Interviewer: The target is a DUF1330 domain-containing protein, with this sequence: MPAYVIGQVEVTDPETFAKYGAQVPATIEQYGGRYLVRGGATEAIEGDWAPPRVVVLEFPTMEQLKKWYYSEEYKPLIALRQQSAKTQLSFVEGYIPS

The starting antibody Fv, numbered sequentially along each chain, is: VH: QVQLVQSGAEVKKPGSSVKVSCKASGGSEKFSIYEISWVRQAPGQGLEWMGGIFPIVDMTNYAQKFQGRVTITADESTSTAYMELSSLRSEDTAVYYCARGGFFEDMDVWGQGTTVTVSS VL: DIQMTQSPSSVSTSVGDRVTITCRASQDIYNFLAWYQQKPGKAPKLLIYDATNLQSGVPSRFSGSGSGTDFTLTISTLQPEDFATYYCQQDDRYPYTFGGGTKVDIK

Predicted starting complex, target first:
């Protein structure tokens, strides 16, 4: 059952965020993940939810997603992201239609 | 209004090296927050990505074809990236471009190109 | 490495025609595909990013479609300034790779 990180990102310190952005993709790949949305622009259609940037990551399982998030490889990058962007992230279980 | 200005054309002999510069000017953000890529185009041929650098962390990636022959560096104090290609062959005759991208963006700003001619 | 196969390699066409260029990736790249326009003696210019998004300042007659492995660039009503060579490029993973190009010539 695939699993997803869905997040919204508002960059507040571009220099520090660039350090994060350069390094994070390798950690995702190491744990079998990939981007589905990498900071794509958003358009509010209903309501006023229009975050500046959205990220969506896909992992093979929720277990693998959590191994990545809590890993020694990704953990130090969390501080760079939190220092440089207002972010909200959720882990979401996937759906495979029958 | 960011611009990438490259060094001038070069004529080289086989077996030598070339180093092309790419200086960023204008714009409101630091040069170092972008990825600087190098792309070449042989006469009458398509585009070929050689490698790139994230200067902010001094991190490089190279296409396997050029691994061992290409070195990409950057100098943040002068807002300049460099590409050095060694052991030149006639097949390395091409126009060499630098281009700027980033985590969220594709290569949206390109240098004017530098013609490198490798001949005996 | 992800191979990008672009077709046709050239097309002869007239102002006002609809032009369709295709690009196929050897592996699933989701939507991480860009389209570039290049005129002789000039650097490439970004037209489309993330398969479907029009770059700022690019005319709306350009559009991109597709996902996964199959992608299309469409010029709905060709203008005189659109005679150029067009390249697709994937940026899903290193090394970045380009298609072989499609030359759009006047008939």
């Amino acid at each position: 059952m695939p699993a997803y990180v869905i997040g919204q990102v508002e960059v507040t310190d571009p220099e520090t965020f660039a350090k994060y952005g350069a390094q994070v993709p390798a950690t995702i790949e190491q744990y079998g993940g990939r981007y589905l949305v990498r900071g794509g622009a958003t358009e509010a259609i209903e309501g006023d939810w229009a975050p500046p940037r959205v990220v969506v990551l896909e992992f093979p399982t929720m277990e693998q997603l959590k191994k990545w998030y809590y890993s020694e490889e990704y953990k130090p990058l969390i501080a760079l992201r939190q220092q440089s962007a207002k972010t909200q992230l959720s882990f979401v279980e996937g759906y495979i239609p029958s | 209004q960011v611009q990438l200005v490259q060094s001038g054309a070069e004529v080289k002999k086989p077996g030598s090296s070339v180093k092309v510069s790419c200086k960023a000017s204008g714009g409101s953000e630091k040069f170092s927050i972008y990825e600087i890529s190098w792309v070449r185009q042989a006469p009458g041929q398509g585009l070929e990505w050689m490698g790139g650098i994230f200067p902010i962390v001094d991190m490089t990636n190279y296409a396997q074809k050029f691994q061992g022959r290409v070195t990409i560096t950057a100098d943040e104090s002068t807002s300049t990236a460099y590409m050095e290609l060694s052991s030149l062959r006639s097949e390395d005759t091409a126009v060499y471009y630098c281009a700027r991208g980033g985590f969220f963006e594709d290569m949206d700003v390109w240098g004017q190109g530098t013609t490198v001619t490798v001949s005996s | 490495d992800i191979q990008m196969t672009q077709s046709p390699s050239s097309v002869s066409t007239s102002v006002g025609d609809r032009v369709t260029i295709t690009c196929r990736a050897s592996q699933d790249i989701y939507n991480f595909l860009a389209w570039y326009q290049q005129k002789p003696g000039k650097a490439p210019k970004l037209l489309i990013y993330d398969a479907t998004n029009l770059q700022s300042g690019v005319p709306s007659r350009f559009s991109g479609s597709g996902s996964g492995t199959d992608f299309t660039l469409t010029i709905s009503t060709l203008q005189p300034e659109d005679f150029a060579t067009y390249y697709c490029q994937q940026d899903d993973r290193y090394p970045y790779t380009f298609g072989g190009g499609t030359k759009v010539d006047i008939k």

Designer: Every structure and outcome here is predicted by a model, and none is measured.

Interviewer: The first round is heavy D106P, in CDR-H3, where the aspartate has no steady target contact. Does it compromise recognition?

Designer: No, predicted recognition is about the same. Proline makes no steady contact either, and the loop seems to tolerate its restricted backbone. The starting sequence remains the working design.

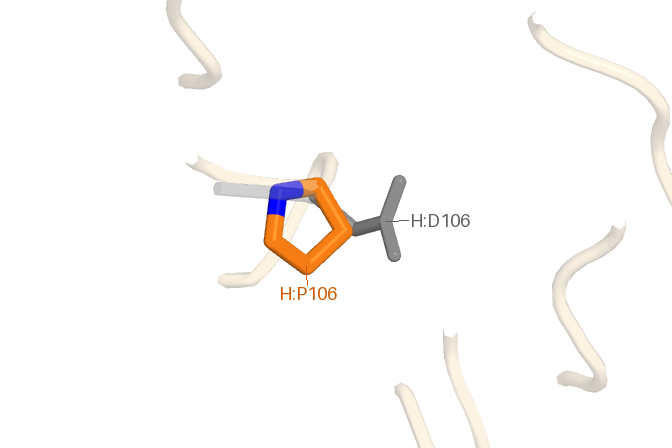
Heavy D106P, with the old side chain gray and the new one orange; target residues, blue in these close-ups, are too distant to appear. Dashes in these pictures mark polar contacts in a single prediction; some don't hold up in repeat predictions, and the text doesn't count them.

Interviewer: Heavy F104, also in CDR-H3, packs against target F17, R38, G39 and R53. Should F104W go into affinity maturation?

Designer: Yes, it is predicted to boost binding, and it joins the working design. Tryptophan keeps those contacts and reaches target V9 and V55, so its larger ring probably fills a partly hydrophobic hollow more completely. Heavy F103 gains a backbone hydrogen bond with target R38, while light D91 loses its salt bridge to that arginine.

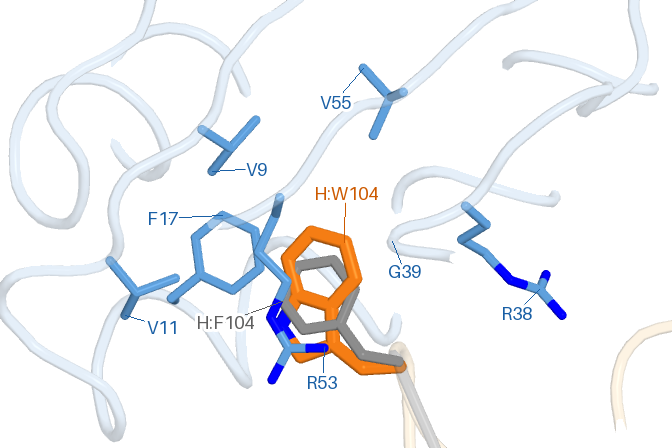
Heavy F104W among target V9, F17, R38, G39, R53 and V55.

Interviewer: Heavy K30, in CDR-H1, forms a salt bridge with target E15, and heavy W104 occupies that hollow. Does binding survive K30Y with W104D intact?

Designer: No, predicted binding weakens. Tyrosine finds no steady contact. Aspartate lies against target R38 and pairs with R53, but gives up the hydrophobic contacts. The new charge pairing apparently cannot cover the losses, though either mutation could be responsible.

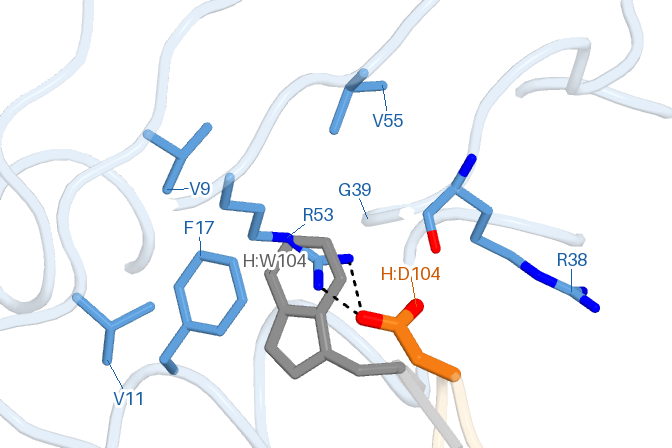
Heavy W104D with target V9, F17, R38, R53 and V55.

Interviewer: Heavy I56, in CDR-H2, rests on A18 and K19 of a target helix. Does I56Q loosen the hold?

Designer: Yes, the modelled hold is reduced. Glutamine still meets target K19 and hydrogen-bonds to the backbone of E15, but loses A18. Nonpolar packing on that alanine seems worth more than the added bond.

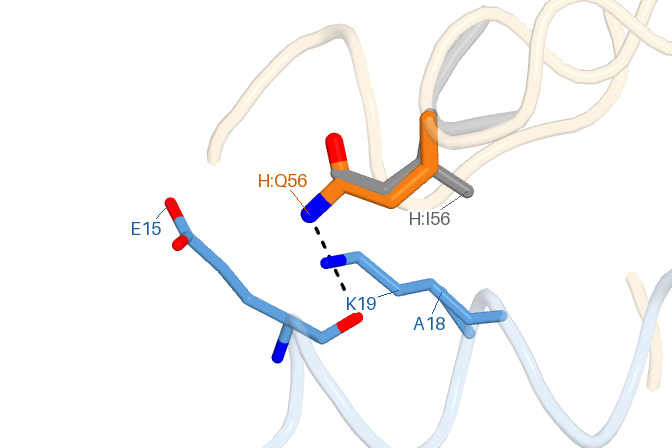
Heavy I56Q beside target E15, A18 and K19.

Interviewer: Heavy I33, in CDR-H1, touches target P14, E15 and A18, and heavy V57, in CDR-H2, touches K19. Do I33L and V57L together compromise recognition?

Designer: Yes, predicted recognition is badly compromised. Heavy L33 keeps the same partners and heavy L57 adds target Q23, so the contacts don't explain it. Both original residues branch close to the backbone, which might matter for loop shape.

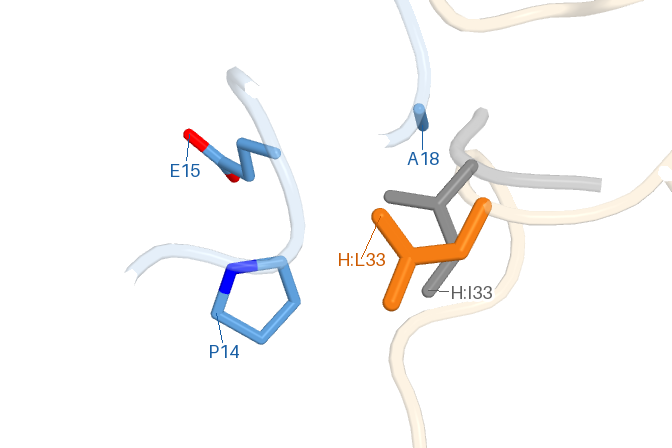
Heavy I33L against target P14, E15 and A18.

Interviewer: Back at heavy I56, on target A18 and K19, does I56V belong in affinity maturation?

Designer: It is optional, since predicted binding is essentially unaffected. Valine keeps both contacts, suggesting that a compact, branched, nonpolar side chain is enough. The working design keeps isoleucine.

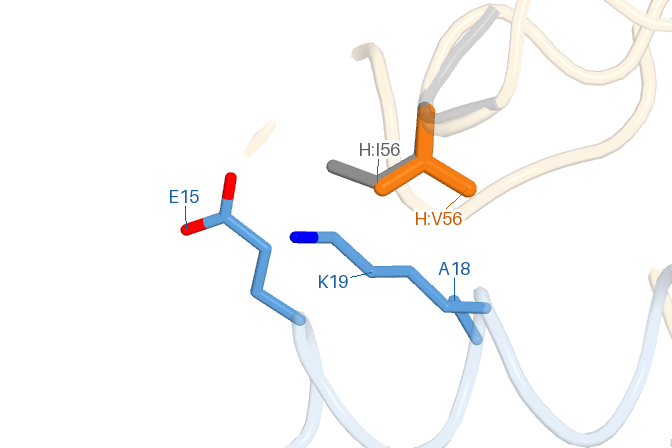
Heavy I56V beside target E15, A18 and K19.

Interviewer: Take heavy V57Q with W104I, changing the residue on target K19 and the ring in the hollow. Does binding come through intact?

Designer: No, it is predicted to weaken sharply. The model cannot place the antibody with confidence, so there are no contacts to interpret. Isoleucine may be a poor substitute for a broad ring, but the glutamine could also contribute.

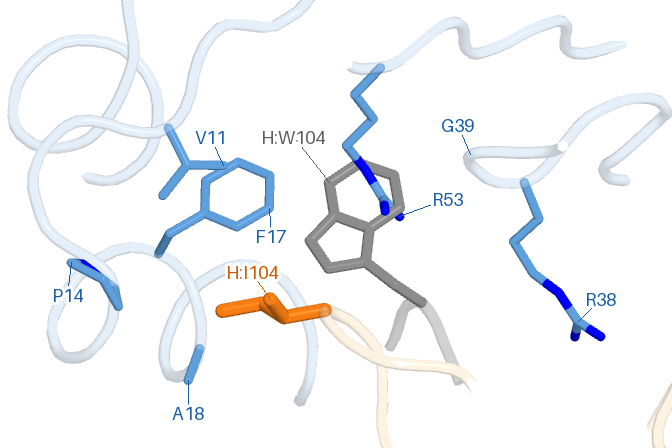
Heavy W104I with target V11, F17, R38, G39 and R53.

Interviewer: Heavy W104 spans target V9, F17, R38, G39, R53 and V55. Does W104G alone reduce the hold?

Designer: Yes, the predicted hold is weaker. Glycine only grazes target R38. Heavy F103 picks up target P25 and R53 but loses F17 and its backbone bond with R38. The tryptophan probably both fills the hollow and steadies its neighbour.

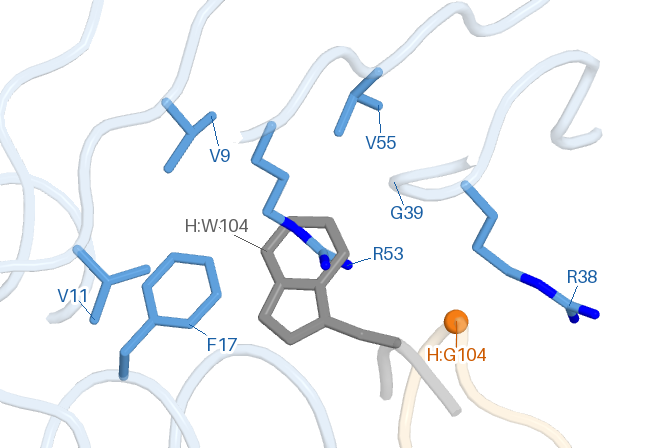
Heavy W104G amid target V9, F17, R38, R53 and V55.

Interviewer: Heavy W104F restores the original ring in the hollow, and light Y30R replaces a CDR-L1 tyrosine lying on target L36. Does recognition suffer?

Designer: Yes, in the prediction it does. Phenylalanine misses target V9 and V55. The arginine keeps target L36 but puts positive charge close to R34. Salt bridges return from heavy E105 to target R53 and from light D91 to R38, without making up the difference. The smaller ring is already known to fare worse in the model, and repulsion may add to that.

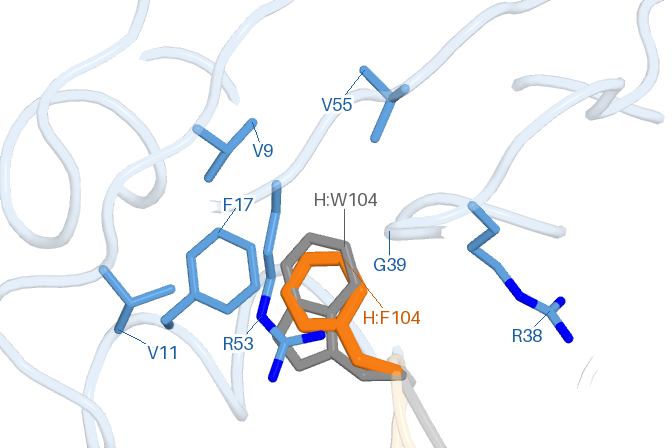
Heavy W104F with target V9, F17, R38, R53 and V55.

Interviewer: Heavy I33 meets target P14, E15 and A18, while heavy F103, in CDR-H3, meets F17, G21, Y35 and R38. Should I33R and F103M be carried forward?

Designer: No, they are predicted to undermine binding. Arginine only brushes target P14 and A18, with no salt bridge to E15, and methionine keeps just G21. Both flexible chains seem to fit less snugly, and their effects can't be separated.

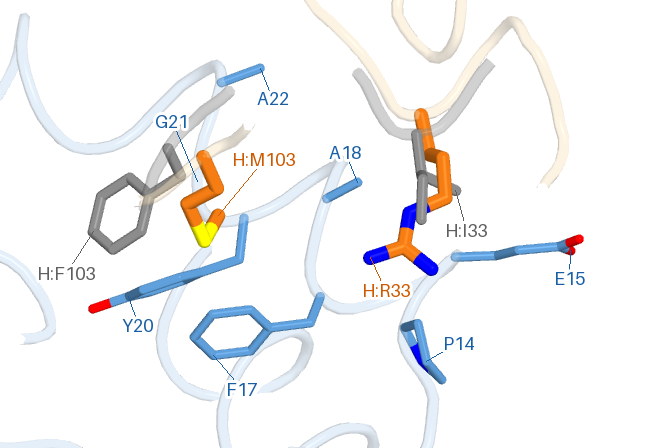
Heavy F103M and I33R near target P14, E15, F17, A18 and G21.

Interviewer: Now heavy F103Y changes that same ring, alongside D106P at the position without steady contacts. Does binding survive the pair?

Designer: Yes, and it is predicted to improve, so both enter the working design. Tyrosine keeps target F17, G21 and Y35, gives up R38, adds V24 and P25, and hydrogen-bonds to Y35. Heavy W104 trades target V55 for V11, and heavy E105 pairs with R53. Proline still has no steady contact and made little difference alone earlier. That hints at the tyrosine, whose hydroxyl offers a polar anchor, but the gain is shown only for the pair.

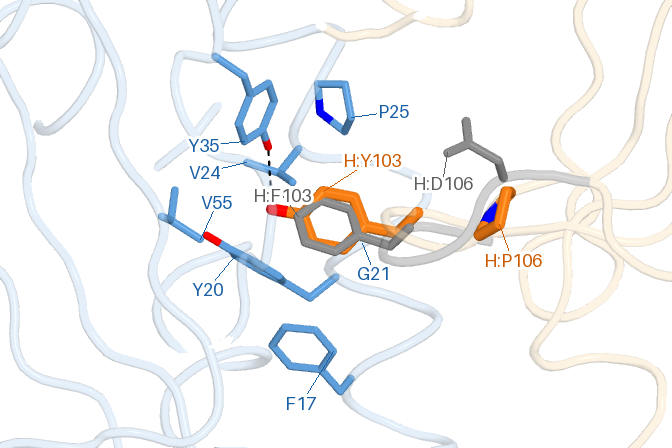
Heavy F103Y and D106P, with target F17, G21, V24, P25 and Y35.

Interviewer: Heavy M59, in CDR-H2, sits on target A22, and heavy W104 is in its hollow. Do M59K and W104G loosen the hold?

Designer: Yes, the predicted hold is far weaker, and no reliable arrangement of the complex emerges. Glycine was already costly alone, and a charged lysine beside a nonpolar alanine may compound the problem.

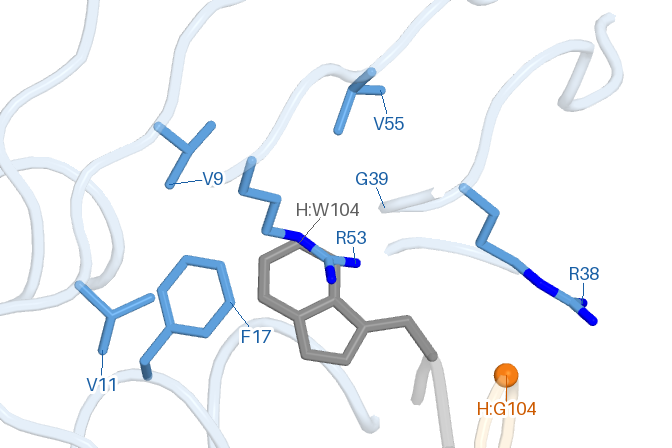
Heavy W104G with target V9, V11, F17, R38 and R53.

Interviewer: Heavy I33 now contacts target E15 and A18, and light N31, in CDR-L1, just grazes L36. Do heavy I33F and light N31W compromise recognition?

Designer: Yes, severely, according to the model. Phenylalanine adds target P14 and tryptophan settles against L36. However, light D28 loses its salt bridge to target R34, heavy K30 stops packing on E15, and heavy W104 exchanges V11 for V55. The added bulk may shift the whole interface, though neither ring can be singled out.

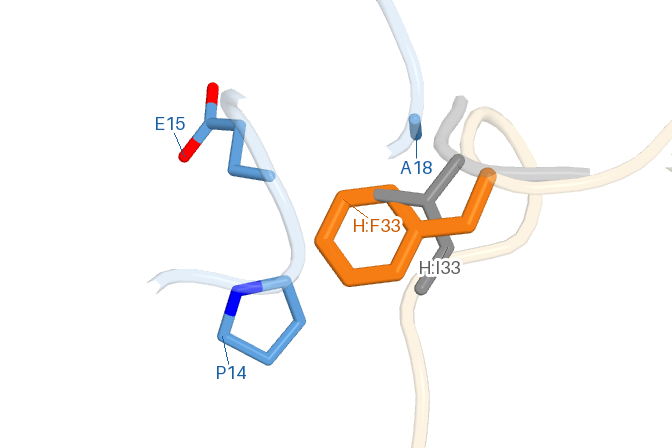
Heavy I33F against target P14, E15 and A18.

Interviewer: Heavy M59 covers target A22, and heavy Y103 bonds to Y35 while packing along the helix. Are M59I and Y103S candidates for affinity maturation?

Designer: No, predicted binding falls a long way. Isoleucine contacts target Q23 instead of A22, and serine scarcely reaches G21 and R38. A hydroxyl without the ring seems unable to span this site, although the change at heavy 59 may share the blame.

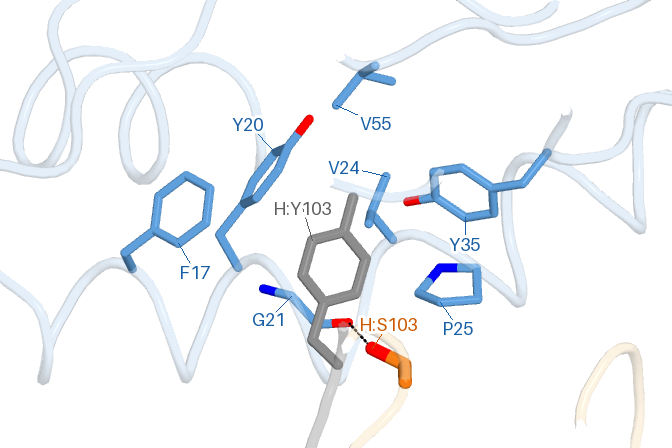
Heavy Y103S with target F17, G21, V24, P25 and Y35.

Interviewer: In the working design, heavy I56 lies across target E15, A18 and K19. Does binding withstand I56R?

Designer: No, it weakens greatly in the prediction, leaving the antibody's placement uncertain. Arginine might in principle pair with target E15, but it is long and would bring positive charge near K19. With glutamine costly and valine tolerated, this position appears to prefer compact nonpolar residues.

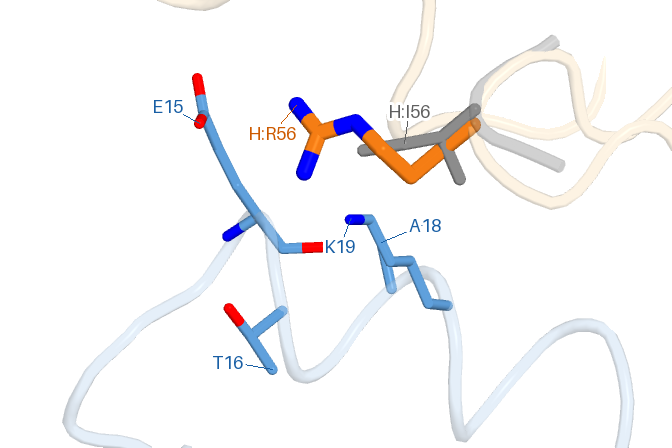
Heavy I56R laid onto the earlier design's pose, near target E15, T16, A18 and K19.

Interviewer: Heavy Y103 sits between the target helix and Y35, and light F32, in CDR-L1, touches target Y35 and R38. Do heavy Y103E and light F32Y reduce the hold?

Designer: Yes, the computed hold is greatly reduced. Glutamate has no steady contact, and heavy W104 loses target V9 and V11. Light Y32 keeps its packing and adds a hydrogen bond to the backbone of target Y35, while light D50 pairs with R38. Losing the ring at heavy 103 plausibly outweighs those gains, but the light mutation's own effect is unknown.

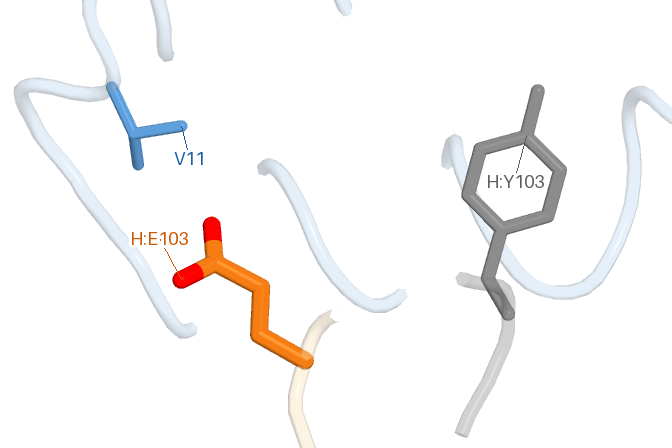
Heavy Y103E, with the old binder laid onto the new pose and target V11 drawn.

Interviewer: Heavy F54, in CDR-H2, packs against target A22. Does F54V compromise recognition?

Designer: Yes, predicted recognition is much worse. Valine still touches target A22, but heavy Y103 loses P25, while heavy W104 gains V55. Those small changes hardly explain so large a drop. The ring may cover more surface or brace the neighbouring loops.

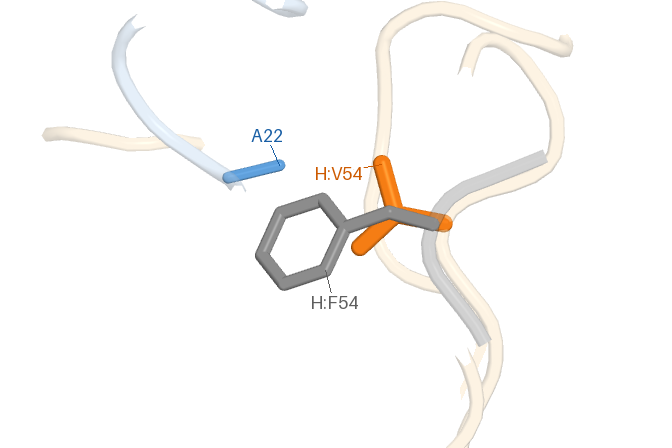
Heavy F54V beside target A22.

Interviewer: Which design comes out best overall?

Designer: The one carrying heavy F103Y, F104W and D106P. It is predicted to bind far better than the start, with moderate confidence in the interface. Its sequence is: VH: QVQLVQSGAEVKKPGSSVKVSCKASGGSEKFSIYEISWVRQAPGQGLEWMGGIFPIVDMTNYAQKFQGRVTITADESTSTAYMELSSLRSEDTAVYYCARGGYWEPMDVWGQGTTVTVSS VL: DIQMTQSPSSVSTSVGDRVTITCRASQDIYNFLAWYQQKPGKAPKLLIYDATNLQSGVPSRFSGSGSGTDFTLTISTLQPEDFATYYCQQDDRYPYTFGGGTKVDIK

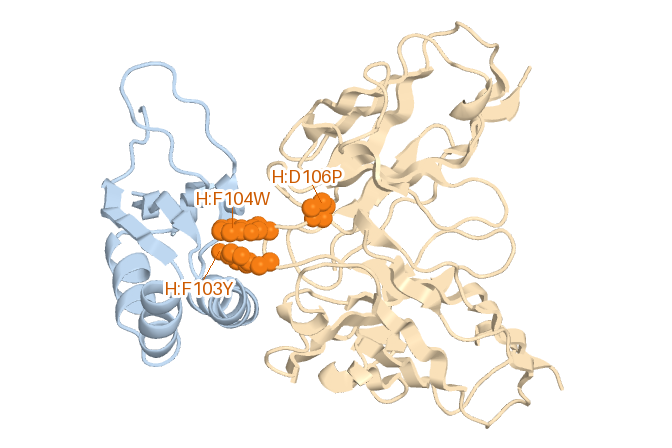
The final complex, with the target pale blue, the binder pale orange and side chains that differ from the start as orange spheres.

Interviewer: What does this target want from a binder?

Designer: The predictions favor two neighbouring aromatics in CDR-H3. Tryptophan at heavy 104 fills the space around target V9, V11, F17, R38, G39 and R53. Tyrosine at heavy 103, carried with proline at 106, lies along the helix and hydrogen-bonds to target Y35.

Along that helix, they favor keeping isoleucine at heavy 33, phenylalanine at 54, and isoleucine or valine at 56. Heavy V57 and M59 complete the nonpolar surface, though the evidence for 33, 57 and 59 comes only from paired mutations. Light Y30 and F32 cover target L36, Y35 and R38. Complementary charges surround this core: heavy K30 with target E15, heavy E105 with R53, light D28 with R34, and light D91 with R38.

The predictions argue against shrinking the rings at heavy 54, 103 and 104, or putting long polar or charged residues at heavy 56. More tentatively, they discourage extra bulk at heavy 33 and positive charge near target R34. An added hydrogen bond or salt bridge seldom seems to repay lost packing.